The site on the chaperone NapD posed a problem of mixed chemistry. It lay mostly along β-strands, where charged side chains, many of them acidic, sat among aliphatic and aromatic ones. An antibody Fv covering such a surface had to make up for the water displaced from polar groups while fitting the nonpolar ones. All structures and binding outcomes described here came from computation, not from measurement.

Target sequence: MSEYNVCGVLVMARPECLPRVEQDLEALPGVEVHARGEGGKLVVTVEGPFGRECADTITQLALVDGVVSTSLVYHEIDTESEAYEPQQELAQ

Starting Fv: VH: EVQLQQSGPELVKPGASVKISCKASGYRFTLSAINWVKQSHGKNLEWIGLIKPSKGDVRYNQKFKGKATLTVDKSSRTAYMELLSLTSEDSAVYYCARKLSFFTGLEVWGAGTTVTVSS VL: DIQMTQTTSSLSASLGDRVTISCRASQDIDNDLHWYQQKPDGTVNLLIFYSDFLVSGVPSRFSGSGSGTDYSLTISNLEQEDIATYFCQQNLKGPWTFGGGTKLEIK

Folding the sequences together gives this model.
């Protein structure tokens, strides 16, 4: 399967822990701190070729010391590189 | 490094059409929408519309329906905007810009393409 | 359409000043508001999205605030490179409209 994933995650961290939290988050593969808000809020991107590995990485964000919570904000998937891929429609 | 490289300036006659390009590099082209923005000389920014490269889905500001046509060429990672039936009111700088998701703003902008409709 | 108003079209300030640029929406936009900087050469940068998230790499002297219909961009300790025009944009409801811009000049 040829895919690429970009997930946006809202991370709430204890404000006093922010420098260490940011360092520990960016040490995870495919993880980058994209933006910072007030009160310990971070917008973190997780990207990579496998959705399952991205999901596992998102789970690991919550385990970083000083992180209070994580929430998935967006998930973009690129599957264009697959040959003969049928056109997909998302039905609810 | 994410970049959007726009085609050069255009000088065109009233009634003609013009097609400007926006070549993307440094990211997976099909992951994000390419937006187009008009800046009337010196001031006003107007959102024209967007195109999602994977399926070619487009959304237009109603004001620009019939004026602008958005397309992509996935093999060259290039988005296009064609402006039809040009008048002096279409003289402007036109930007393409990348928006990763509904939550973020337009993160990366091209340098702009100046279109001048001569009378 | 949601109308975005930046009442101050031009603003003059000194290096080191604190500057606040205002943006008002014609209806509640639920913090779905972005701030852009357009340099004199035309280069456009996203500074802040969703009211108060500062993009990584943007200097910390930039901050955003507001809610409902009233939003602000604040630049503390104004520097020479901050000469630009600043635009707000709402992203709640299409078409995604911009404010008229505030041109910032250094005395």
């Amino acid at each position: 399967m040829s895919e690429y994933n970009v997930c946006g995650v809202l991370v709430m961290a204890r404000p006093e822990c922010l420098p260490r939290v940011e360092q520990d988050l960016e040490a995870l593969p495919g993880v980058e701190v994209h933006a910072r808000g007030e009160g310990g809020k971070l917008v973190v991107t997780v990207e990579g070729p496998f959705g399952r590995e991205c999901a596992d990485t998102i789970t690991q964000l919550a385990l970083v010391d000083g992180v209070v919570s994580t929430s998935l904000v967006y998930h973009e998937i690129d599957t264009e590189s697959e040959a003969y891929e049928p056109q997909q429609e998302l039905a609810q | 490094e994410v970049q959007l490289q726009q085609s050069g300036p255009e000088l065109v006659k009233p009634g003609a059409s013009v097609k400007i390009s926006c070549k993307a590099s440094g990211y997976r082209f099909t992951l994000s929408a390419i937006n187009w923005v008009k800046q009337s000389h010196g001031k006003n920014l107007e959102w024209i519309g967007l195109i999602k490269p994977s399926k070619g889905d487009v959304r237009y500001n109603q004001k620009f329906k019939g004026k602008a046509t958005l397309t992509v060429d996935k093999s060259s990672r290039t988005a296009y905007m064609e402006l039809l039936s040009l008048t002096s009111e279409d003289s402007a700088v036109y930007y393409c810009a990348r928006k990763l998701s509904f939550f973020t703003g337009l993160e990366v902008w091209g340098a702009g393409t100046t279109v001048t409709v001569s009378s | 359409d949601i109308q975005m108003t930046q009442t101050t079209s031009s603003l003059s300030a000194s290096l080191g000043d604190r500057v606040t640029i205002s943006c008002r929406a014609s209806q509640d936009i639920d913090n779905d508001l972005h701030w852009y900087q357009q340099k004199p050469d035309g280069t456009v940068n996203l500074l802040i999205f969703y009211s108060d998230f500062l993009v990584s790499g943007v200097p910390s002297r930039f901050s955003g605030s507001g809610s409902g219909t009233d939003y602000s961009l604040t630049i503390s300790n104004l520097e020479q490179e901050d000469i630009a025009t600043y635009f707000c944009q709402q992203n709640l409801k299409g078409p995604w409209t911009f404010g008229g811009g505030t041109k910032l000049e250094i005395k």

Residues were numbered sequentially along each chain, not by an antibody convention. Binder residues are marked heavy or light. Each mutant was made from, and compared with, the incumbent, meaning the best design up to that point. The first incumbent was the starting Fv, which had no reliable placement on NapD.

## Mutant 1: heavy 31

With glutamate in place of heavy Leu31, in CDR-H1, computed binding went down. Neither design docked convincingly, so no contact could explain the decline. Adding negative charge against an acidic target was one possible cause.

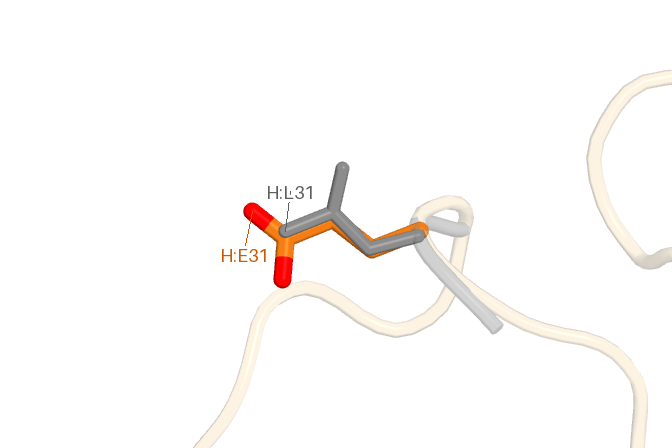
Glutamate (orange) in place of heavy Leu31 (gray), with the old binder overlaid on the new pose; target residues, blue in the close-ups, are too distant to appear. Only one of the repeated predictions is pictured each time, with dashes for its possible hydrogen bonds; the text counts only contacts that most of the models share.

## Mutant 2: light 54

Methionine in place of light Leu54, in CDR-L2, left computed binding about level. One nonpolar side chain replaced another of similar size, and the placement of the Fv remained uncertain.

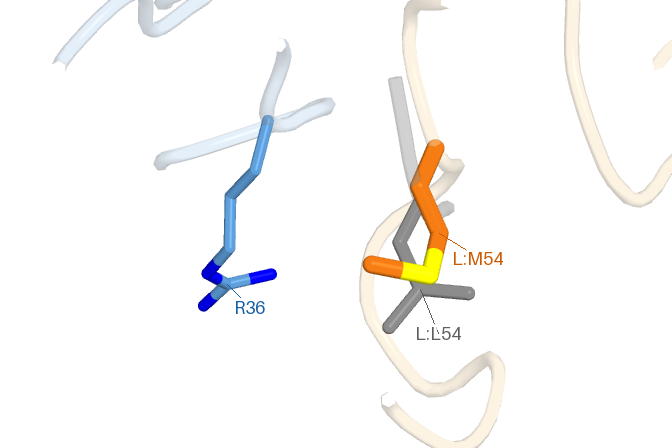
Methionine in place of light Leu54, with target Arg36.

## Mutant 3: heavy 28 and light 53

This mutant carried phenylalanine in place of heavy Arg28 and tryptophan in place of light Phe53, and it was a poorer predicted binder. It lost a positive charge in CDR-H1 and gained aromatic bulk in both loops. Without a dependable pose, neither mutation could be singled out.

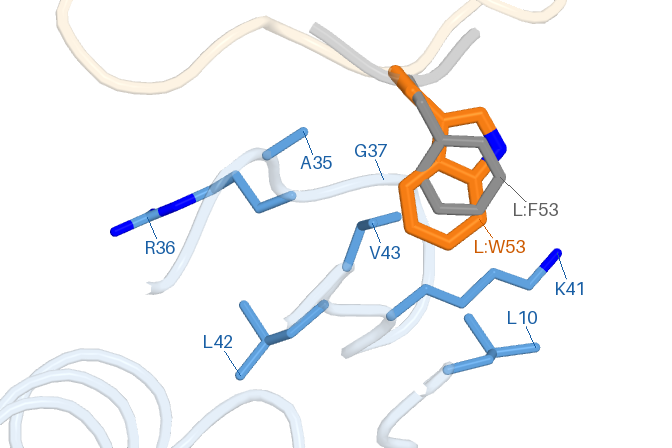
Tryptophan in place of light Phe53, with target residues including Leu10, Gly37, Lys41 and Val43.

## Mutant 4: light 52 and 54

Given glutamate in place of light Asp52 and glycine in place of light Leu54, the Fv was predicted to bind far better. A defined interface now emerged. Light Glu52 lay against target Lys41, formed a salt bridge with it, and hydrogen-bonded to the backbone of target Glu38. Light Gly54 made a backbone-to-backbone hydrogen bond with target Arg36.

Glutamate reaches one methylene farther than aspartate, which may have brought both partners within range, although the two mutations were not tested separately. The mutant became the incumbent.

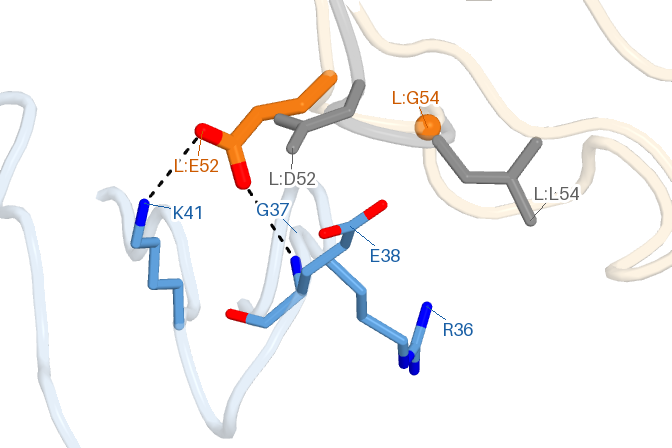
Glutamate in place of light Asp52 and glycine in place of light Leu54, with target Arg36, Gly37, Glu38 and Lys41.

## Mutant 5: heavy 101

Arginine in place of heavy Ser101, in CDR-H3, sent computed binding sharply down. The serine had nestled against target Tyr74 and Glu76, whereas the arginine reached target Thr45 and formed a salt bridge with Glu47. The pose moved: heavy Leu100 lost target Tyr74 and Glu76, and heavy Phe103 lost target Val73. Heavy Phe102 and Phe103 found new contacts with target Tyr74 and Gly8, respectively. Apparently neither these nor the ion pair compensated for disturbing the loop's fit.

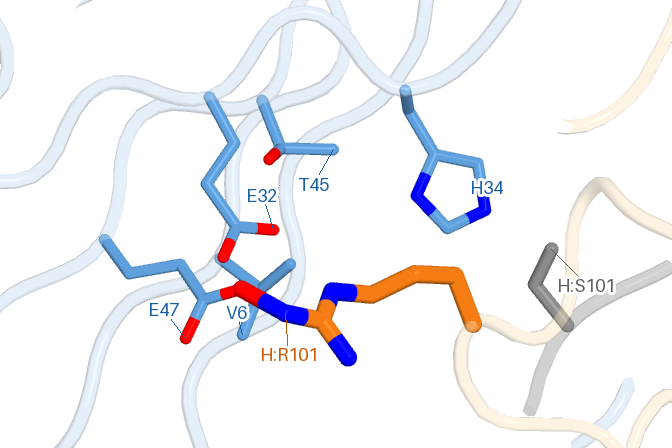
Arginine in place of heavy Ser101, with the old binder overlaid on the new pose and target residues including Thr45 and Glu47.

## Mutant 6: heavy 32 and light 56

Glycine in place of heavy Ser32, together with arginine in place of light Ser56, made a better predicted binder. Heavy position 32 had no persistent target contact in either form. Light Ser56 had rested on target His34 and shared a backbone hydrogen bond with it. The arginine kept that bond and added salt bridges to target Glu26 and Glu32, plus a hydrogen bond to the Val33 backbone.

A long cationic side chain suited this pair of carboxylates and was the likelier source of the gain, though it was not isolated. Both mutations were carried forward.

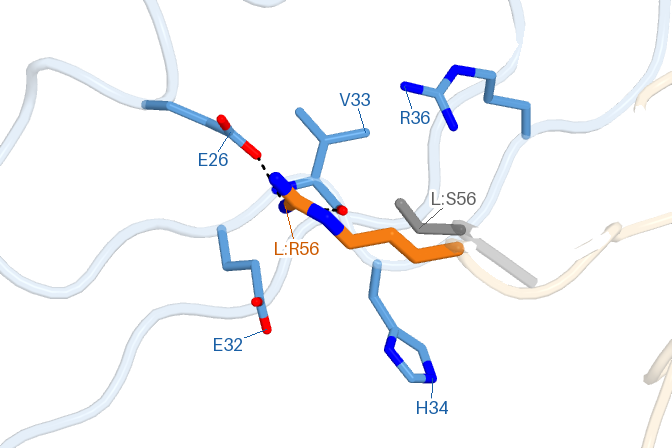
Arginine in place of light Ser56, with target Glu26, Glu32, Val33, His34 and Arg36.

## Mutant 7: heavy 27 and light 55

Computed binding hardly moved with histidine in place of heavy Tyr27 and isoleucine in place of light Val55. The histidine grazed target Ala83, where the tyrosine had made no lasting contact. The valine had only brushed target His34 and Ala35, while the isoleucine sat more fully on His34, and light Arg56 gained packing against target Glu32. These additions brought no evident net benefit, and the incumbent stood.

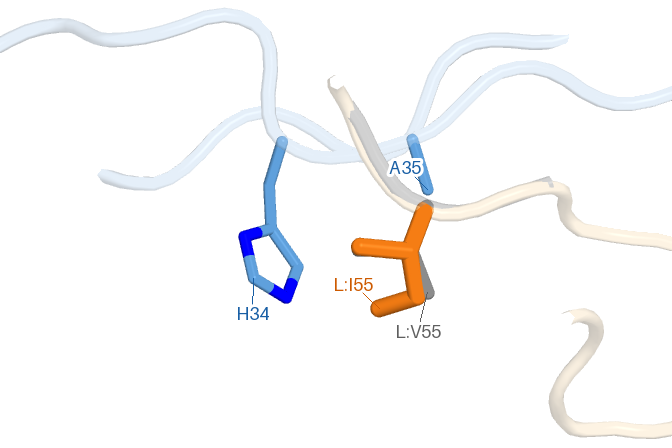
Isoleucine in place of light Val55, with target His34 and Ala35.

## Mutant 8: heavy 100 and light 56

The Fv with arginine in place of heavy Leu100 and serine in place of light Arg56 was predicted to bind worse. Of the leucine's contacts with target Val6, Tyr74 and Glu76, the arginine retained only Tyr74. Light Ser56 kept the backbone bond to target His34 but gave up both salt bridges and the bond to Val33. The pose also shifted, and heavy Thr104 left target Tyr74. Either the lost nonpolar packing or the lost ion pairs could have accounted for the decline.

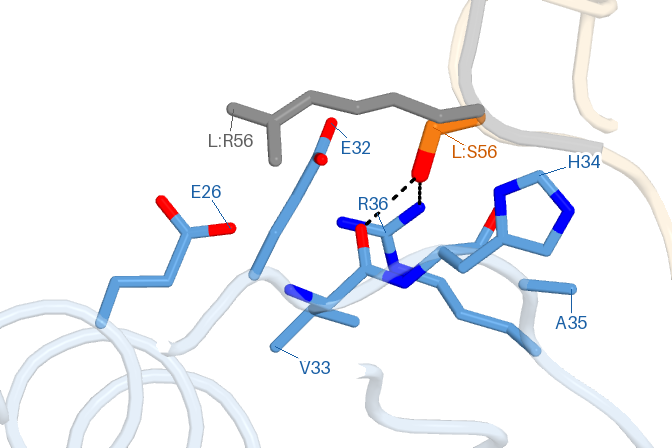
Serine in place of light Arg56, with target residues including Glu26, Glu32, Val33 and His34.

## Mutant 9: light 54

Computed binding went up with valine in place of light Gly54. The backbone hydrogen bond to target Arg36 persisted, and nearby light Arg56 gained packing against target His34. Since valine added no contact of its own, its effect was probably indirect: a β-branched residue favors an extended backbone and may have steadied CDR-L2 along the target strand. This mutant took over as the incumbent.

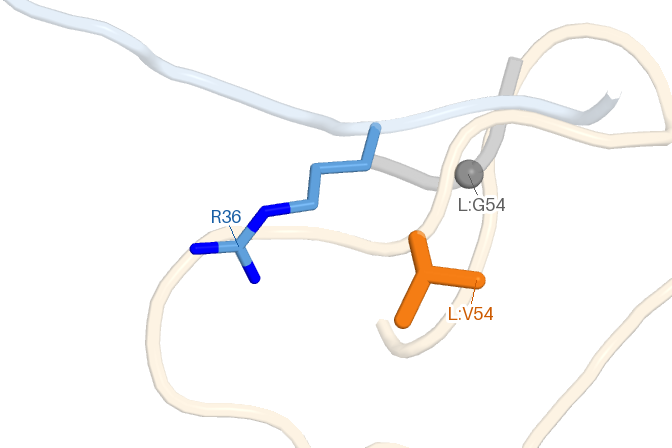
Valine in place of light Gly54, with target Arg36.

## Mutant 10: heavy 28 and 103

Histidine in place of heavy Arg28, combined with leucine in place of heavy Phe103, gave a poorer predicted binder. The histidine still lay against target Tyr4 but lacked the arginine's salt bridge to Asp78. In CDR-H3, the phenylalanine had spanned target Val43, Val73 and Tyr74, and the smaller leucine no longer reached Val43. This mutant alone could not show which loss mattered more.

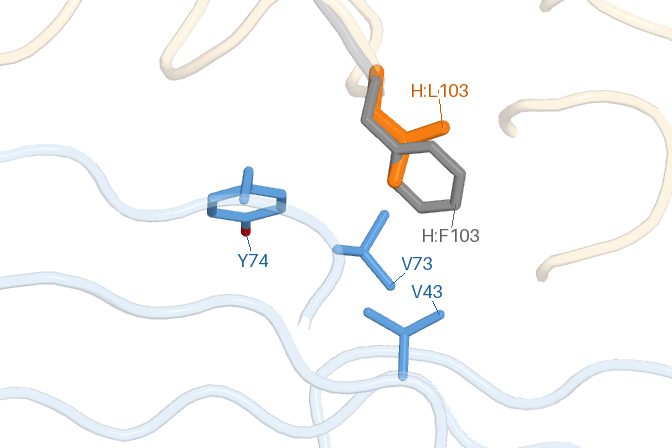
Leucine in place of heavy Phe103, with target Val43, Val73 and Tyr74.

## Mutant 11: heavy 101 and light 49

With lysine in place of heavy Ser101 and leucine in place of light Phe49, the Fv was predicted to bind far worse. The lysine kept the serine's neighbors, target Tyr74 and Glu76. Light Phe49, a framework residue, had covered target His34, Ala35 and Val43, but leucine made only glancing contact with Ala35.

As the pose shifted, heavy Leu100 lost target Tyr74, and heavy Leu31 exchanged target Ile77 and Asp78 for Val6. New contacts from heavy Arg28 to target Glu82 and from heavy Thr30 to target Glu80 did not rescue the design. Both mutations were plausible causes.

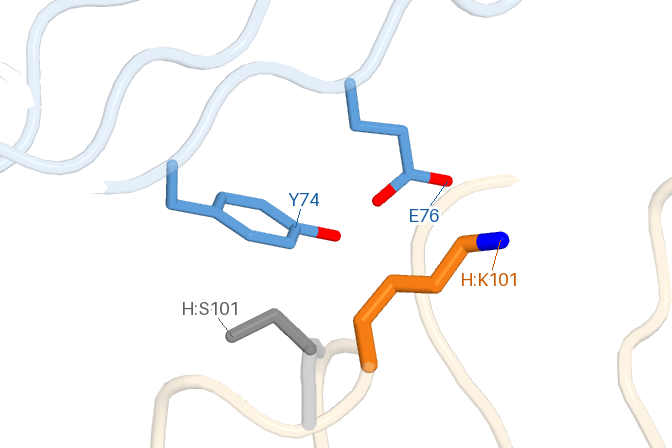
Lysine in place of heavy Ser101, with target Tyr74 and Glu76.

## Mutant 12: light 49 and 55

Computed binding went down steeply with isoleucine in place of light Phe49 and proline in place of light Val55. The isoleucine only skimmed target His34 and Ala35 and missed Val43, while the proline's contacts were as faint as the valine's. The Fv moved, gaining some packing elsewhere but breaking three contacts: heavy Arg28 with target Asp78, light Glu52 with target Gly37, and light Arg56 with target His34.

Again an aliphatic side chain had failed to cover the aromatic ring's patch. Proline, which is rigid and lacks an amide hydrogen, may also have distorted CDR-L2.

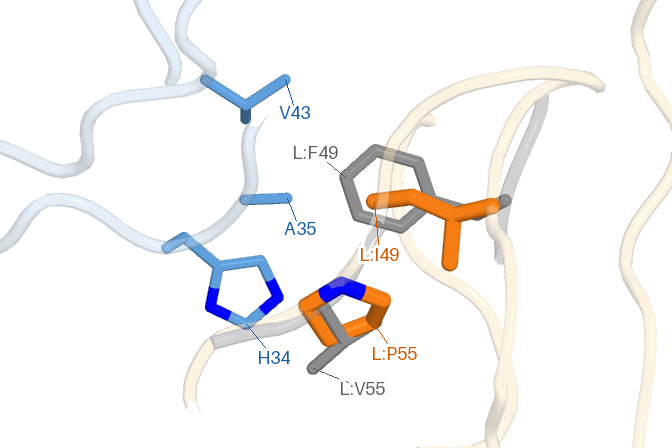
Isoleucine in place of light Phe49 and proline in place of light Val55, with target His34, Ala35 and Val43.

## Mutant 13: heavy 28 and light 55

Histidine in place of heavy Arg28 and isoleucine in place of light Val55 produced a comparable predicted binder. The histidine again kept target Tyr4 and lost the salt bridge to Asp78. In a shifted pose, the isoleucine settled on target His34 while light Arg56 lost its packing there. The Asp78 salt bridge thus looked dispensable, unless the isoleucine was masking its loss. The incumbent was retained.

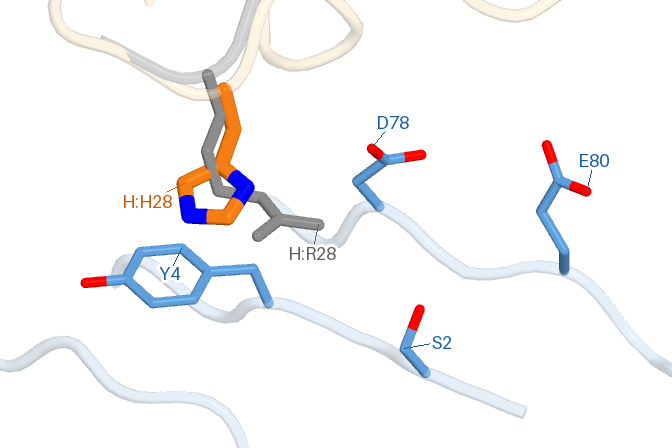
Histidine in place of heavy Arg28, with target Ser2, Tyr4, Asp78 and Glu80.

## Mutant 14: light 55

On its own, isoleucine in place of light Val55 left computed binding essentially unchanged. The pose shifted, and the isoleucine again gained packing on target His34 as light Arg56 lost it, perhaps an even exchange. This neutral result implied that heavy His28 had cost little in mutant 13, and so pointed to heavy Leu103 as the main liability in mutant 10. The mutation was not kept.

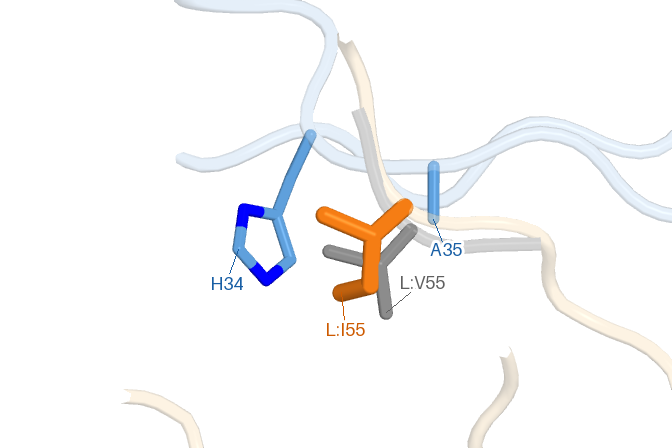
Isoleucine in place of light Val55, with target His34 and Ala35.

## Mutant 15: heavy 104 and light 54

The mutant with valine in place of heavy Thr104 and isoleucine in place of light Val54 was predicted to bind about as well as the incumbent. Despite a shift in pose, heavy position 104 still lay against target Tyr74, and light position 54 kept its backbone bond to target Arg36. Both replacements preserved β-branching, which may explain why they were tolerated. Neither was carried forward.

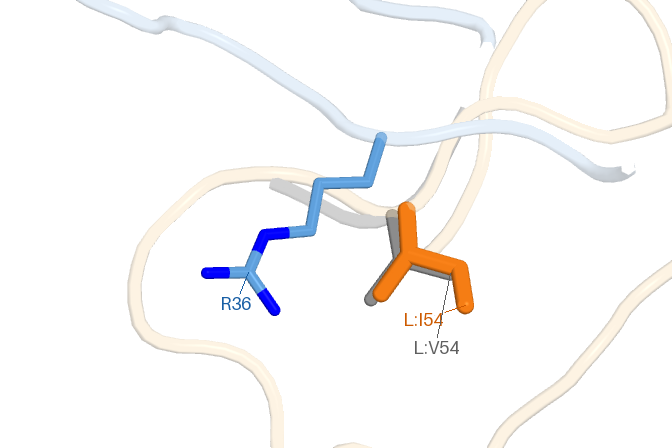
Isoleucine in place of light Val54, with target Arg36.

## Mutant 16: heavy 30

Glycine in place of heavy Thr30 was predicted to make the Fv bind better. The threonine had hydrogen-bonded to target Asp78, which the glycine scarcely reached, so the contacts did not explain the gain. Greater backbone freedom in CDR-H1 was one untested possibility. The mutant became the incumbent.

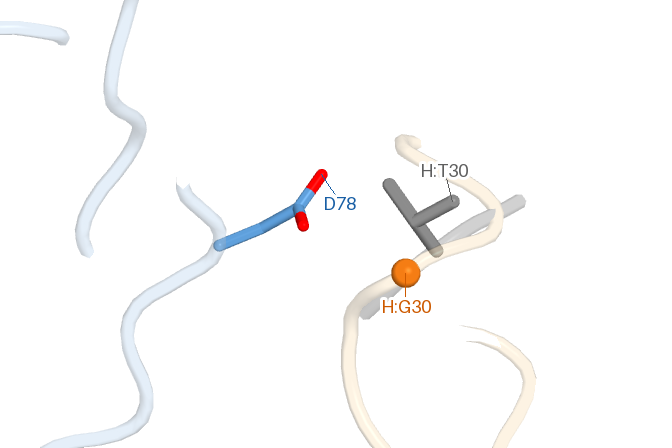
Glycine in place of heavy Thr30, with target Asp78.

## Mutant 17: heavy 101

Glutamine in place of heavy Ser101 yielded a much poorer predicted binder. It kept the serine's contact with target Tyr74 but not that with Glu76. Heavy Leu100 lost target Val6 and Tyr74, and heavy Leu31 traded target Ile77 for Val6. Heavy Gly32 gained a backbone hydrogen bond to target Glu76, but light Glu52 came close to the like charge of target Glu38. Because glutamine is neutral, size now seemed a better explanation than charge for the declines seen with arginine and lysine here.

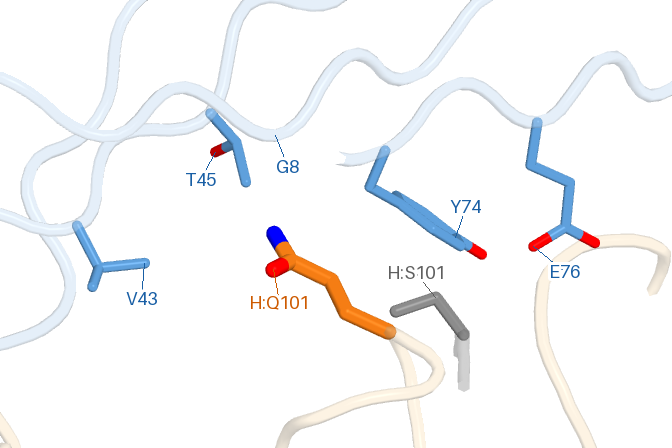
Glutamine in place of heavy Ser101, with target Gly8, Val43, Thr45, Tyr74 and Glu76.

## The resulting design

The best design overall was mutant 16: VH: EVQLQQSGPELVKPGASVKISCKASGYRFGLGAINWVKQSHGKNLEWIGLIKPSKGDVRYNQKFKGKATLTVDKSSRTAYMELLSLTSEDSAVYYCARKLSFFTGLEVWGAGTTVTVSS VL: DIQMTQTTSSLSASLGDRVTISCRASQDIDNDLHWYQQKPDGTVNLLIFYSEFVVRGVPSRFSGSGSGTDYSLTISNLEQEDIATYFCQQNLKGPWTFGGGTKLEIK

It differed from the start by heavy Gly30 and Gly32 and light Glu52, Val54 and Arg56. It was predicted to bind far better than the starting Fv, through a confidently modelled interface.

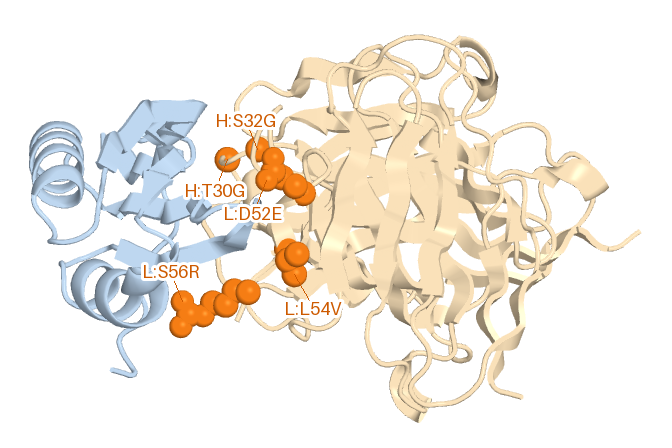
The complete complex of NapD (pale blue) and the final Fv (pale orange), with side chains that differ from the start as orange spheres.

The predictions favored a CDR-L2 that hydrogen-bonded to the target backbone between Val33 and Glu38, with a matching charge at each end: glutamate at light 52 for target Lys41, and arginine at light 56 for target Glu26 and Glu32. Between them, light 54 did best with a β-branched residue, valine or isoleucine.

They also favored aromatic cover around target Val43, supplied by light Phe49, light Phe53 and heavy Phe103, although these were only ever mutated in combination with other positions. At target Tyr74 and Glu76, the preferred arrangement was nonpolar heavy Leu100 beside a small serine at heavy 101, with heavy Leu31 extending the packing to target Ile77 and Asp78. Polar bonds to Asp78 appeared optional, and glycine outperformed threonine at heavy 30.

The changes to avoid, on these predictions, were long side chains at heavy 101, aliphatic replacements for light Phe49 or heavy Phe103, and an acid at heavy 31, with proline at light 55 and arginine at heavy 100 also suspect. Extra salt bridges brought no net predicted gain when the surrounding packing was disturbed.